# Reading a nanobody interface on serine acetyltransferase

The surface our binder covers is a stretch of loops near the start of a serine acetyltransferase sequence from Bacteroidales. It offers a hydrophobic middle of proline, valine and isoleucine, exposed backbone groups, and charged side chains on either side.

The target sequence is: MRYLGKKRTVLPHPVGIVIGEGVSLGYDCRIFQNVTIGVKSTKENIYPTIGDNVIISANAVIIGNIHIGNNVTIGAGSIVLSDVPNNAVVAGNPARIISYKK

The starting nanobody is: QVQLVESGGGSVQAGGSLRLSCVASGDTSSIFLMGWFRQAPGKEREGVAALLISDGSAYYADSVKGRFTVSLDNAKNTVYLQMNSLKPEDTALYYCAAYLRRGDDESGFTVETYWGQGTQVTVSA

Folding the sequences together gives this model.
């Protein structure tokens, strides 16, 4: 069995993580505990896509046929139901952009 | 494909112990994380423990730290959950998950998760 490379994706506390079949991840992501990434309906087989250098904080939920851009931070407990542009910081239920990273 | 089969559930009095097994079969070489989850009637599913395959690091939910231990037998492709000092609130359907890396590291990867059918644990007061 193989470990994810240290320089790619880091799972600081991977208890309770749920990722639906077919979800794609870029490089250098950090995914914290109790994160859910999936689809509204498995019948359509259209999954979230996650870019590079994305931080998905604890208890966040990412659901739907959506794209999360590169260098995004998703705040703890956020419910992400829409595309997130590159470099955005989002938080809330539903998640909204609260700032941009430099 | 990966298939997961749990076993070892049963009924026990409070304070007792059980050891659950999760046997993985099929194309297991891409598994990078194994997790234990539980769901009690009327409650949301919750993570219990996880084992990172590459270095054997174990992680636990706060509610079970110090009472539960997760371990791996590589020769048998089996992850265990040793449950000690069981409480009635530990009563749940317990099931394991395997997390697989699909695709090439150079271009990113897809994560897939497979689930077992579960094994019932019942703890009487």
């Amino acid at each position: 069995m193989r470990y994810l490379g240290k320089k790619r994706t880091v799972l600081p506390h991977p208890v309770g993580i749920v990722i639906g079949e077919g979800v794609s991840l870029g490089y250098d992501c950090r995914i914290f505990q109790n994160v859910t990434i999936g689809v509204k309906s498995t019948k359509e087989n259209i999954y979230p896509t996650i870019g590079d250098n994305v931080i998905i904080s604890a208890n966040a939920v990412i659901i739907g046929n959506i794209h999360i851009g590169n260098n995004v931070t998703i705040g703890a407990g956020s419910i992400v139901l829409s595309d997130v542009p590159n470099n955005a910081v989002v938080a809330g239920n539903p998640a909204r952009i609260i700032s941009y990273k430099k | 494909q990966v298939q997961l089969v749990e076993s070892g559930g049963g009924s026990v009095q409070a304070g007792g112990s059980l050891r659950l097994s999760c046997v993985a079969s099929g194309d297991t070489s891409s598994i990078f994380l194994m997790g234990w989850f539980r769901q009690a009637p009327g409650k949301e599913r919750e993570g219990v423990a996880a084992l990172l395959i590459s270095d054997g690091s174990a992680y636990y939910a706060d509610s079970v730290k110090g009472r539960f231990t997760v371990s791996l037998d590589n020769a048998k492709n089996t992850v265990y959950l040793q449950m000690n000092s069981l409480k009635p609130e530990d009563t749940a359907l317990y099931y394991c998950a395997a997390y697989l890396r699909r695709g090439d590291d150079e271009s990113g990867f897809t994560v897939e998760t497979y689930w077992g059918q579960g094994t019932q644990v019942t703890v009487s007061a």

Numbering runs sequentially along each chain, without an antibody scheme. Nobody has measured binding here: every structure and outcome is a computed prediction.

At the start, the binder's first two recognition loops, CDR1 and CDR2, gather L33, A50 and Y59 around target P14, while binder F32 meets target L4. Framework residues F37, R45 and W115 cover target V18. From CDR3, Y99 reaches target I17, F109 lies against target L4, T9 and L25, and residues 110 to 113 follow the target from I19 to V23.

Every substitution is in the binder, and each round builds on the best design so far, the current lead.

## 1. T110N and E112T

If we introduce T110N and E112T, should we expect a better binder? Yes, improvement is predicted, and both carry forward.

Binder E112 sits against target E21, placing like charges together. Neutral T112 only brushes it, while N110 gives up threonine's contact with target G22. Elsewhere, binder D104 gains contact with target G5 and K6. Relief of repulsion is a plausible cause, though neither substitution is tested alone.

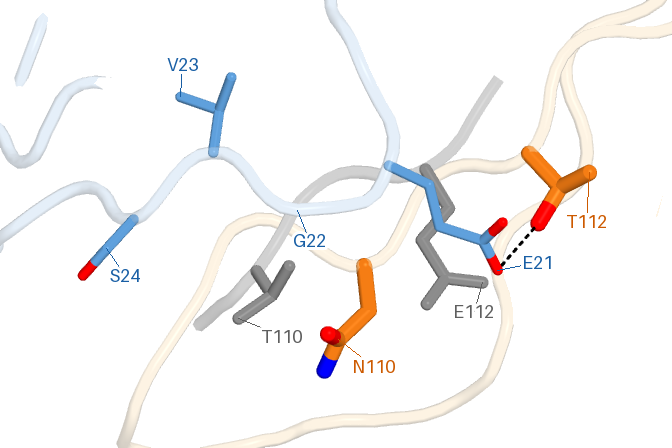
T110N and E112T appear beside target E21 to S24, with old side chains gray, new ones orange and target residues blue. These views use one predicted model apiece and draw its polar contacts as dashes; the description keeps to bonds found in a majority of the models.

## 2. D104E

Suppose I claim that D104E beats the current lead. Do you agree? You should disagree: predicted binding is about equal, so D104 stays.

The longer glutamate trades contact with target G5 and K6, including a hydrogen bond to the K6 backbone, for a hydrogen bond to target Y27. The pose shifts, and binder F32 and F109 leave target L4. Gains and losses may cancel.

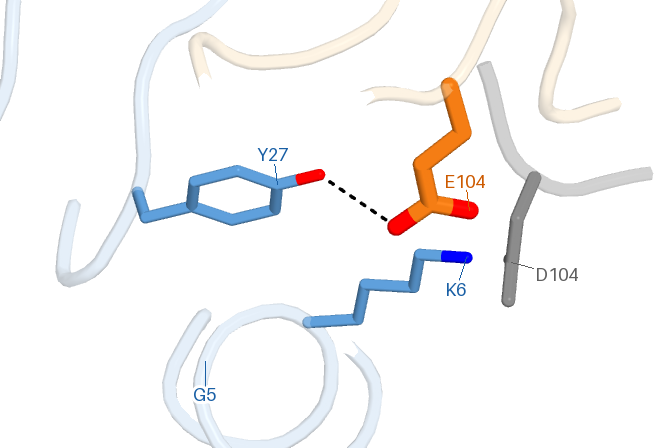
D104E is shown with target G5, K6 and Y27.

## 3. L33I and D104W

Does the variant with L33I and D104W bind more tightly than the current lead? No, it is predicted to bind far less tightly, and both are dropped.

In the lead, L33 touches target P14, and D104 touches target G5 and K6. The variant cannot be placed reliably. Isoleucine's branching or tryptophan's bulk might interfere, but we cannot say which.

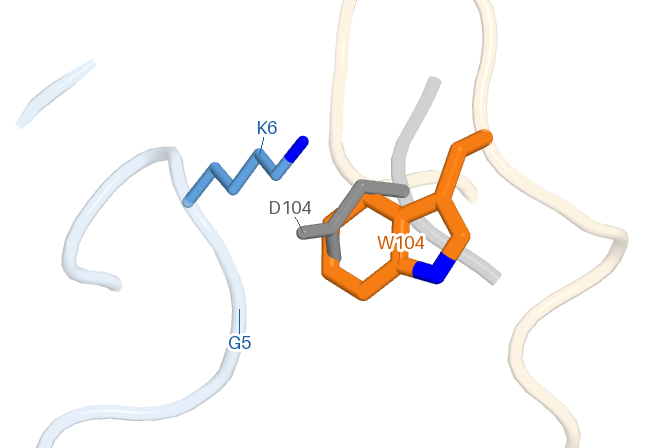
D104W is shown with target G5 and K6.

## 4. F32L and Y99F

Should we expect F32L with Y99F to help? No, expect a steep decline; the lead stands.

Leucine removes the aromatic ring that meets target L4. Phenylalanine lacks the hydroxyl with which binder Y99 can hydrogen-bond to the backbone of target I17. Either loss could matter, and no dependable pose emerges to separate them.

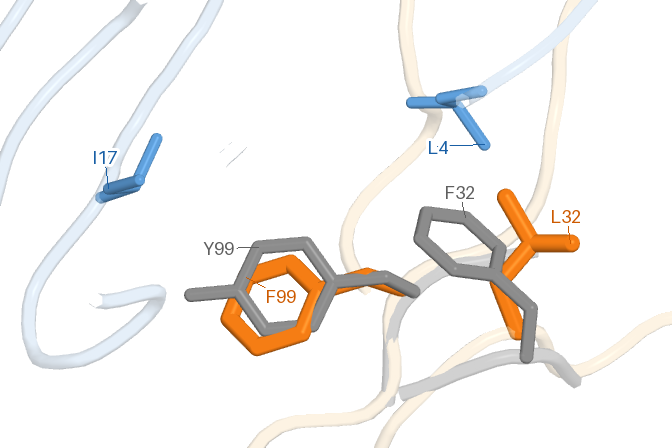
F32L and Y99F are laid onto the earlier design's pose near target L4 and I17.

## 5. R101D and R102E

Would you agree that R101D with R102E makes a better binder? The prediction disagrees: it is about equal, and neither is kept.

Position 101 exchanges contact with target L4 for a glancing touch on G5, while 102 has no stable partner either way. Binder D104 loses its contacts, but binder D105 forms a salt bridge with target K6, perhaps compensating.

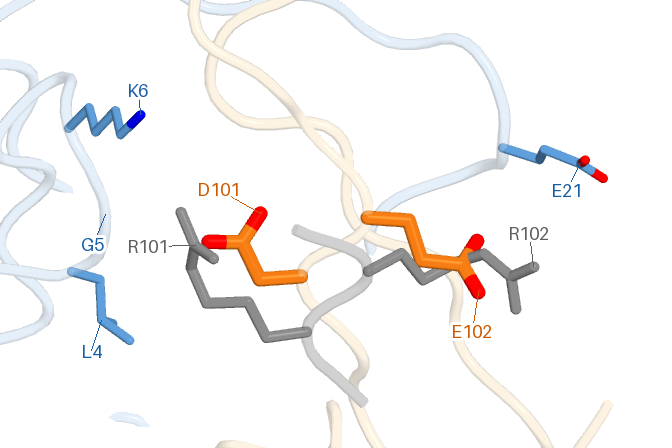
R101D and R102E are shown with target L4, G5, K6 and E21.

## 6. G56R and T112D

Do G56R and T112D tighten binding? No, modelled binding weakens, so we keep the lead.

Binder position 56 makes no lasting contact before or after. D112 puts a negative charge back beside target E21, and binder D104 loses target G5 and K6. Renewed repulsion would fit round 1, although replacing a flexible glycine could carry its own cost.

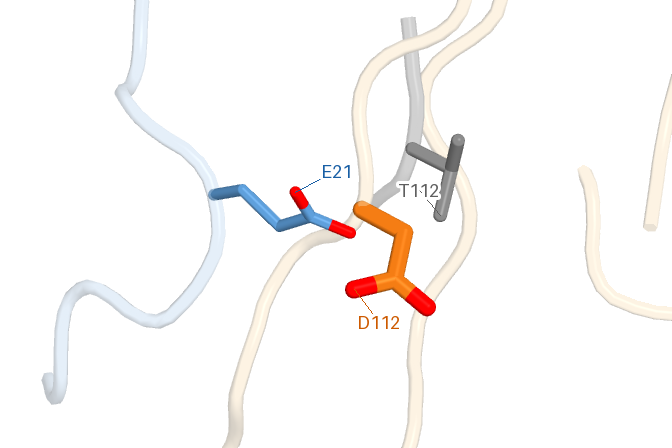
T112D is shown beside target E21.

## 7. D104N

If we introduce D104N, should the binder improve? No, expect no meaningful change; D104 remains.

Asparagine is similar in size but uncharged, and it loses both the contact with target G5 and K6 and the hydrogen bond to the K6 backbone. Together with round 2, this suggests that those interactions contribute little.

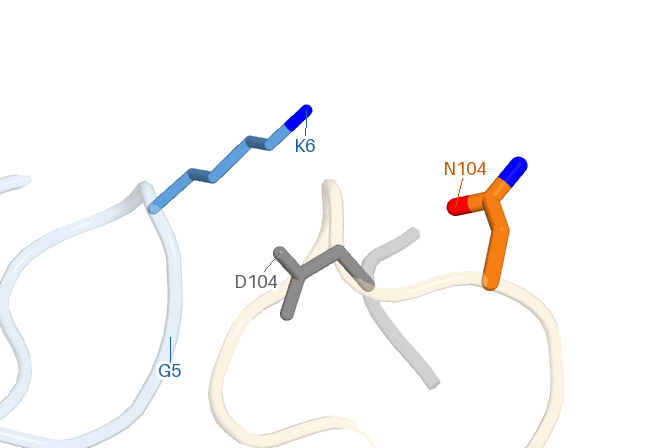
D104N is shown with target G5 and K6.

## 8. L52F

Say I call L52F an advance on the current lead. Do you agree? You should: it is predicted to bind better and becomes the new lead.

In CDR2, leucine touches target R2. Phenylalanine keeps that contact and reaches target P14 as well. Aromatic rings stack well against proline, which probably explains the gain. It comes even as binder D104 loses part of its hold.

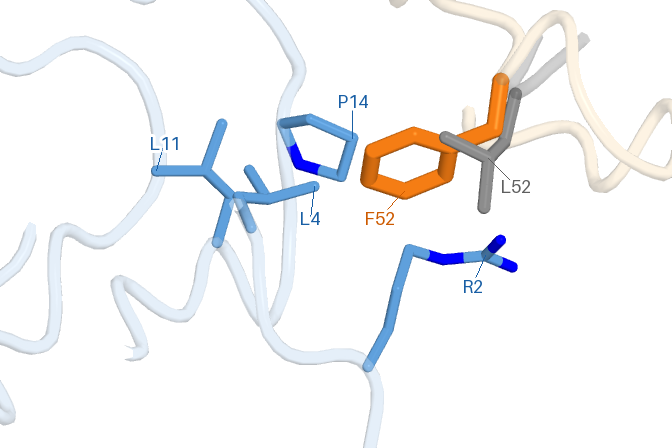
L52F is shown among target R2, L4, L11 and P14.

## 9. Y59L and E106D

Does the variant with Y59L and E106D hold the target more tightly? No, far less tightly by prediction, and it is set aside.

Binder Y59 rests on target P14, whereas E106 only grazes target K7. Losing the ring is therefore the likelier culprit, but with paired substitutions and no trustworthy pose, that remains an inference.

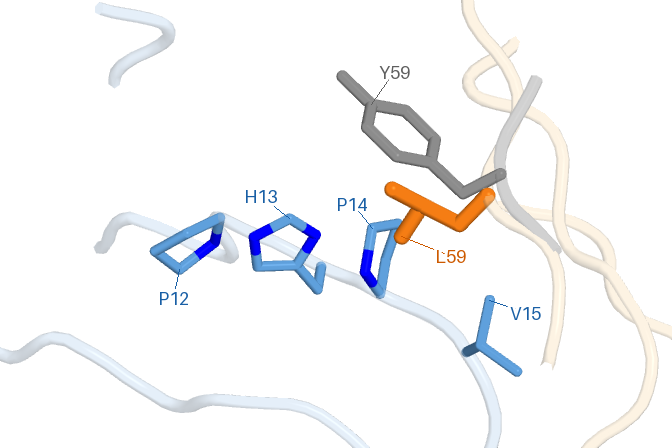
Y59L is laid onto the earlier design's pose beside target P12 to V15.

## 10. Y99R

Should we expect an improvement from Y99R? No, expect a large decline; tyrosine stays.

Binder Y99 both lies against target I17 and hydrogen-bonds to its backbone. With arginine, the binder finds no convincing placement. Arginine can donate hydrogen bonds too, but a flexible, charged chain is probably a poor replacement for a rigid ring on this hydrophobic stretch.

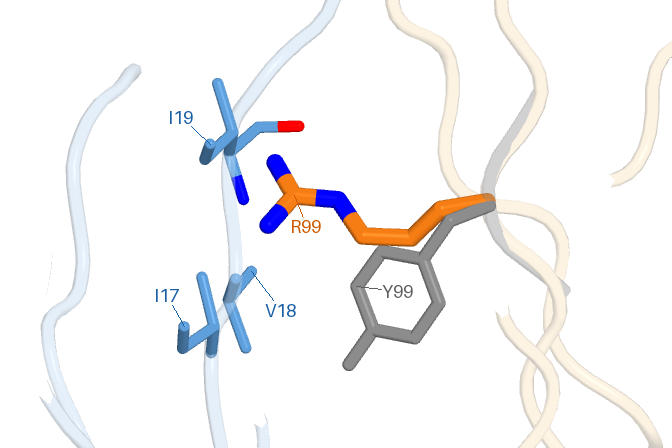
Y99R is laid onto the earlier design's pose near target I17, V18 and I19.

## 11. A50M and G108Y

Would you accept that A50M with G108Y is the better binder? You should not: computed binding is far worse, and both are discarded.

Binder A50 fits against target P14 and V15, and G108 skims target K7 and L25. Both substitutions add bulk close to the target, so crowding is plausible, though the variant's pose is too uncertain to show it.

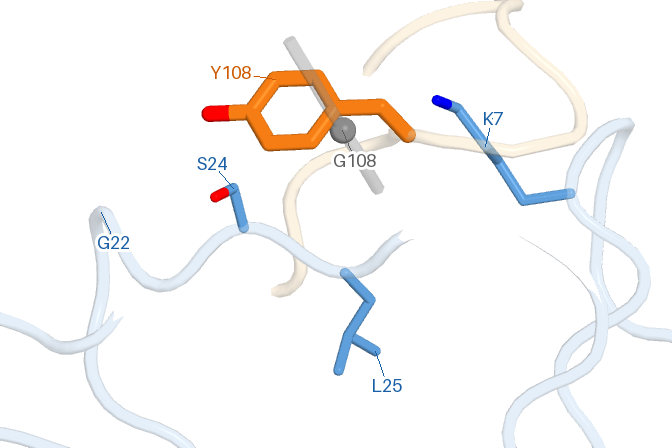
G108Y is laid onto the earlier design's pose near target K7, G22, S24 and L25.

## 12. Y99V

Does Y99V bind more tightly than the current lead? No, predicted binding is far weaker, and the lead holds.

Short valine loses the contact and hydrogen bond with target I17. The pose shifts, and binder T113 loses its hydrogen bond to the backbone of target I19. Taken with rounds 4 and 10, this suggests that tyrosine's ring and hydroxyl together anchor CDR3.

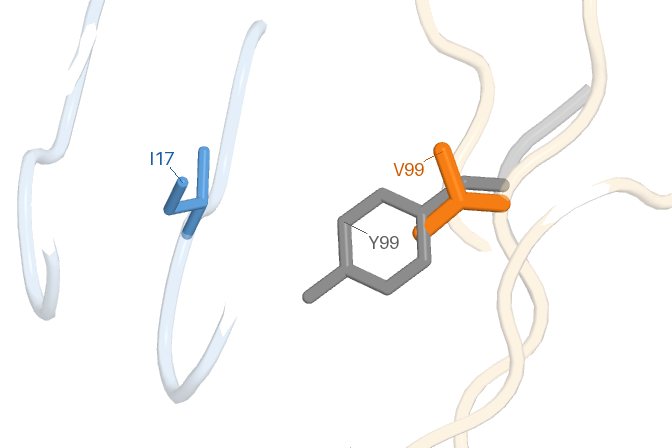
Y99V is shown with target I17.

## 13. S54D and Y59E

If we make S54D and Y59E, should the binder improve? No, a decline is expected, and neither carries forward.

Position 54 turns a hydrogen bond with target R2 into a salt bridge. E59 still touches target P14 and adds a hydrogen bond to H13. These contacts look favorable and do not explain the result. Possibly the cost lies in losing a ring or stripping water from new charges.

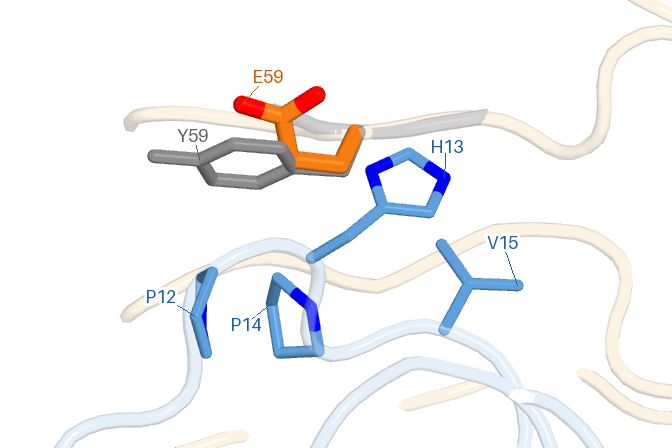
Y59E is shown with target P12, H13, P14 and V15.

## 14. F32V and R101Y

Suppose I say F32V with R101Y outdoes the current lead. Do you agree? Better to disagree: it binds worse in the prediction and is dropped.

V32 still meets target L4, and Y101 settles against target G5, where arginine only brushed L4 to K6. Smaller valine may cover the target's leucine less fully, but either substitution could be responsible.

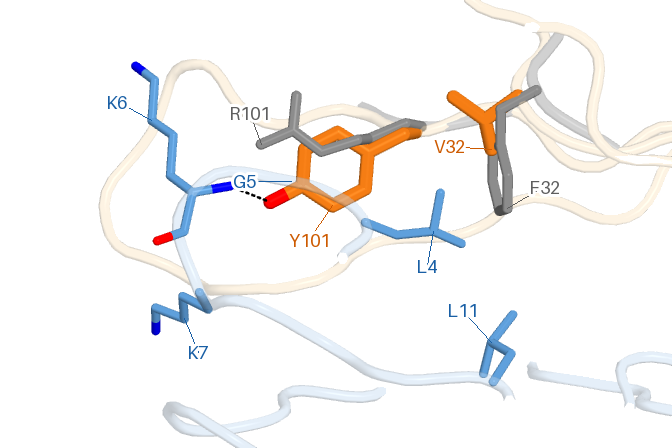
F32V and R101Y are shown with target L4 to K7 and L11.

## 15. F109Y

Does F109Y give tighter binding? No, it is predicted to bind less tightly, so F109 stays.

Phenylalanine nestles among target L4, T9 and L25. Tyrosine lies instead along target G22, V23 and S24, while binder T112 gains contact with target E21. The added hydroxyl may be unwelcome between the leucines, pushing the ring onto a less hydrophobic surface.

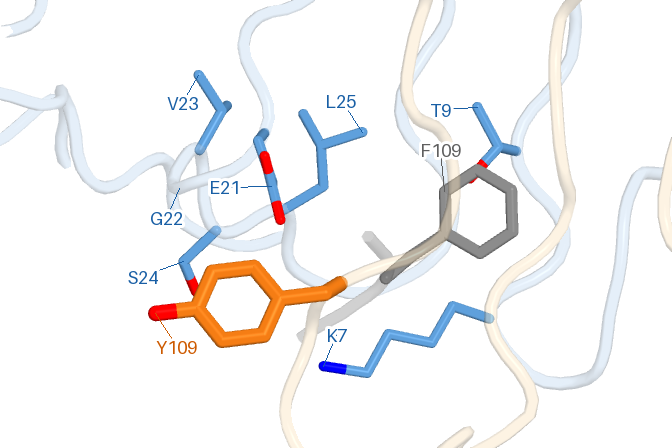
F109Y is shown with target K7, T9 and E21 to L25.

## 16. L33E

Should we expect L33E to improve the binder? No, expect a severe decline; leucine is retained.

Binder L33 lies against target P14, and the glutamate variant has no reliable pose. Proline's ring offers a carboxylate neither a positive charge nor a hydrogen-bond donor, so burying one here is probably costly.

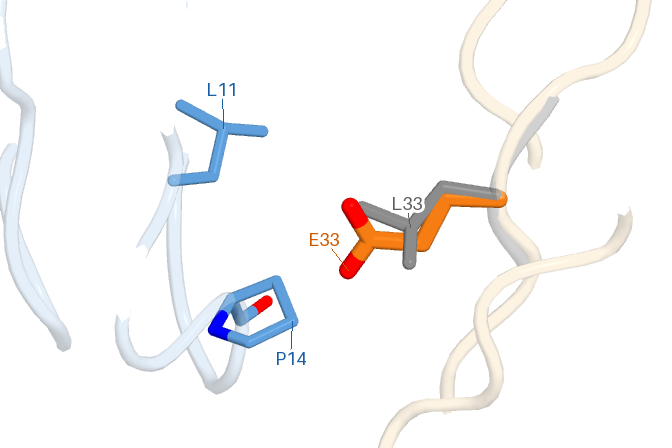
L33E is laid onto the earlier design's pose near target L11 and P14.

## 17. L33I and R101K

Would you agree that L33I with R101K beats the current lead? The prediction says no: it binds worse, and the lead is unchanged.

I33 keeps the contact with target P14, while K101 loses arginine's faint touches on target L4 to K6. Such small differences explain little. L33I also features in round 3, hinting that leucine's shape matters, but it is never tested alone.

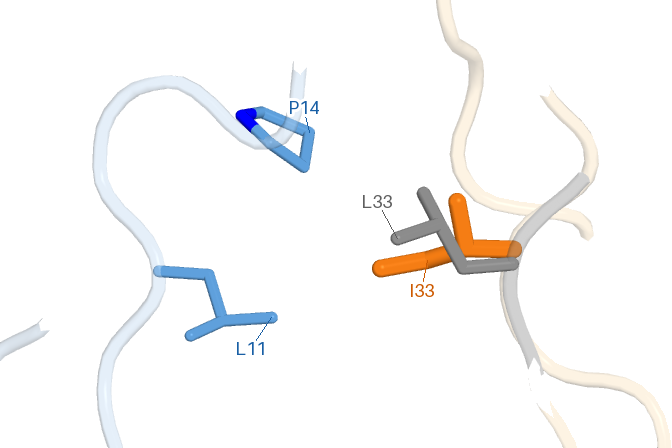
L33I is shown with target L11 and P14.

## 18. R101Q and R102I

Does the variant with R101Q and R102I bind more tightly than the current lead? Yes, tighter binding is predicted, and both are kept.

Q101 loses arginine's light touches, and I102 just grazes target E21, where arginine had no stable partner. Binder D104 regains contact with target G5 and hydrogen bonding to K6. The benefit may be indirect, through CDR3's shape, since earlier rounds suggest that D104's contacts alone count for little.

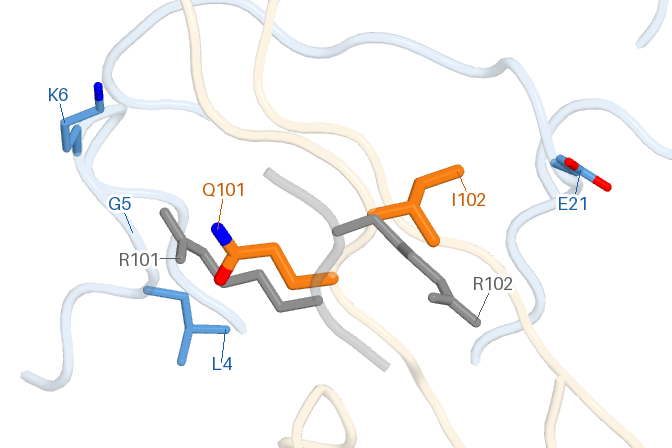
R101Q and R102I are shown with target L4, G5, K6 and E21.

## What does this target want?

The best design overall carries L52F, R101Q, R102I, T110N and E112T. It is predicted to bind far better than the start, with a confidently modelled interface.

Its sequence is: QVQLVESGGGSVQAGGSLRLSCVASGDTSSIFLMGWFRQAPGKEREGVAALFISDGSAYYADSVKGRFTVSLDNAKNTVYLQMNSLKPEDTALYYCAAYLQIGDDESGFNVTTYWGQGTQVTVSA

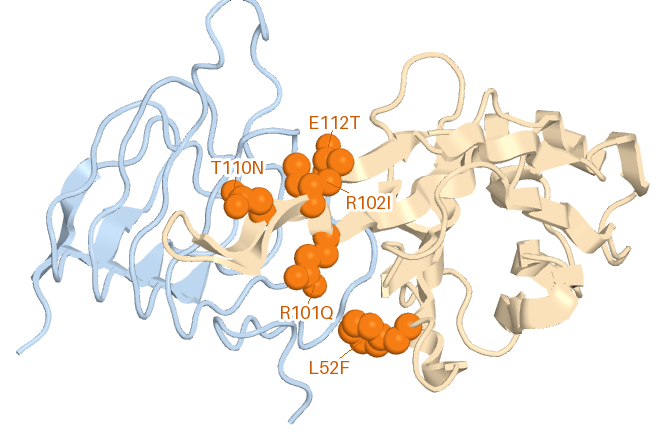
The whole final complex shows the target in pale blue and the binder in pale orange, with side chains that differ from the start as orange spheres.

The predictions favor a hydrophobic, partly aromatic cradle around target P14, built from binder L33, a small A50, F52 and Y59. Of the improvements, only L52F is isolated by a single substitution. Beside the cradle, polar binder residues S54, D55 and S57 engage target R2, while binder F32 covers target L4, and framework F37 and W115 cover target V18.

In CDR3, they favor tyrosine at 99 for the backbone of target I17, phenylalanine at 109 for the patch around target L4, T9 and L25, and probably a neutral residue at 112 beside target E21. Binder V111 and T113 hold target I19. Position 104 tolerates glutamate or asparagine, and the uncharged glutamine and isoleucine at 101 and 102 are favored as a pair.

They argue against acidic side chains next to target P14 or E21, replacing binder Y99, adding a hydroxyl to binder F109, and enlarging binder positions 50 and 108 together.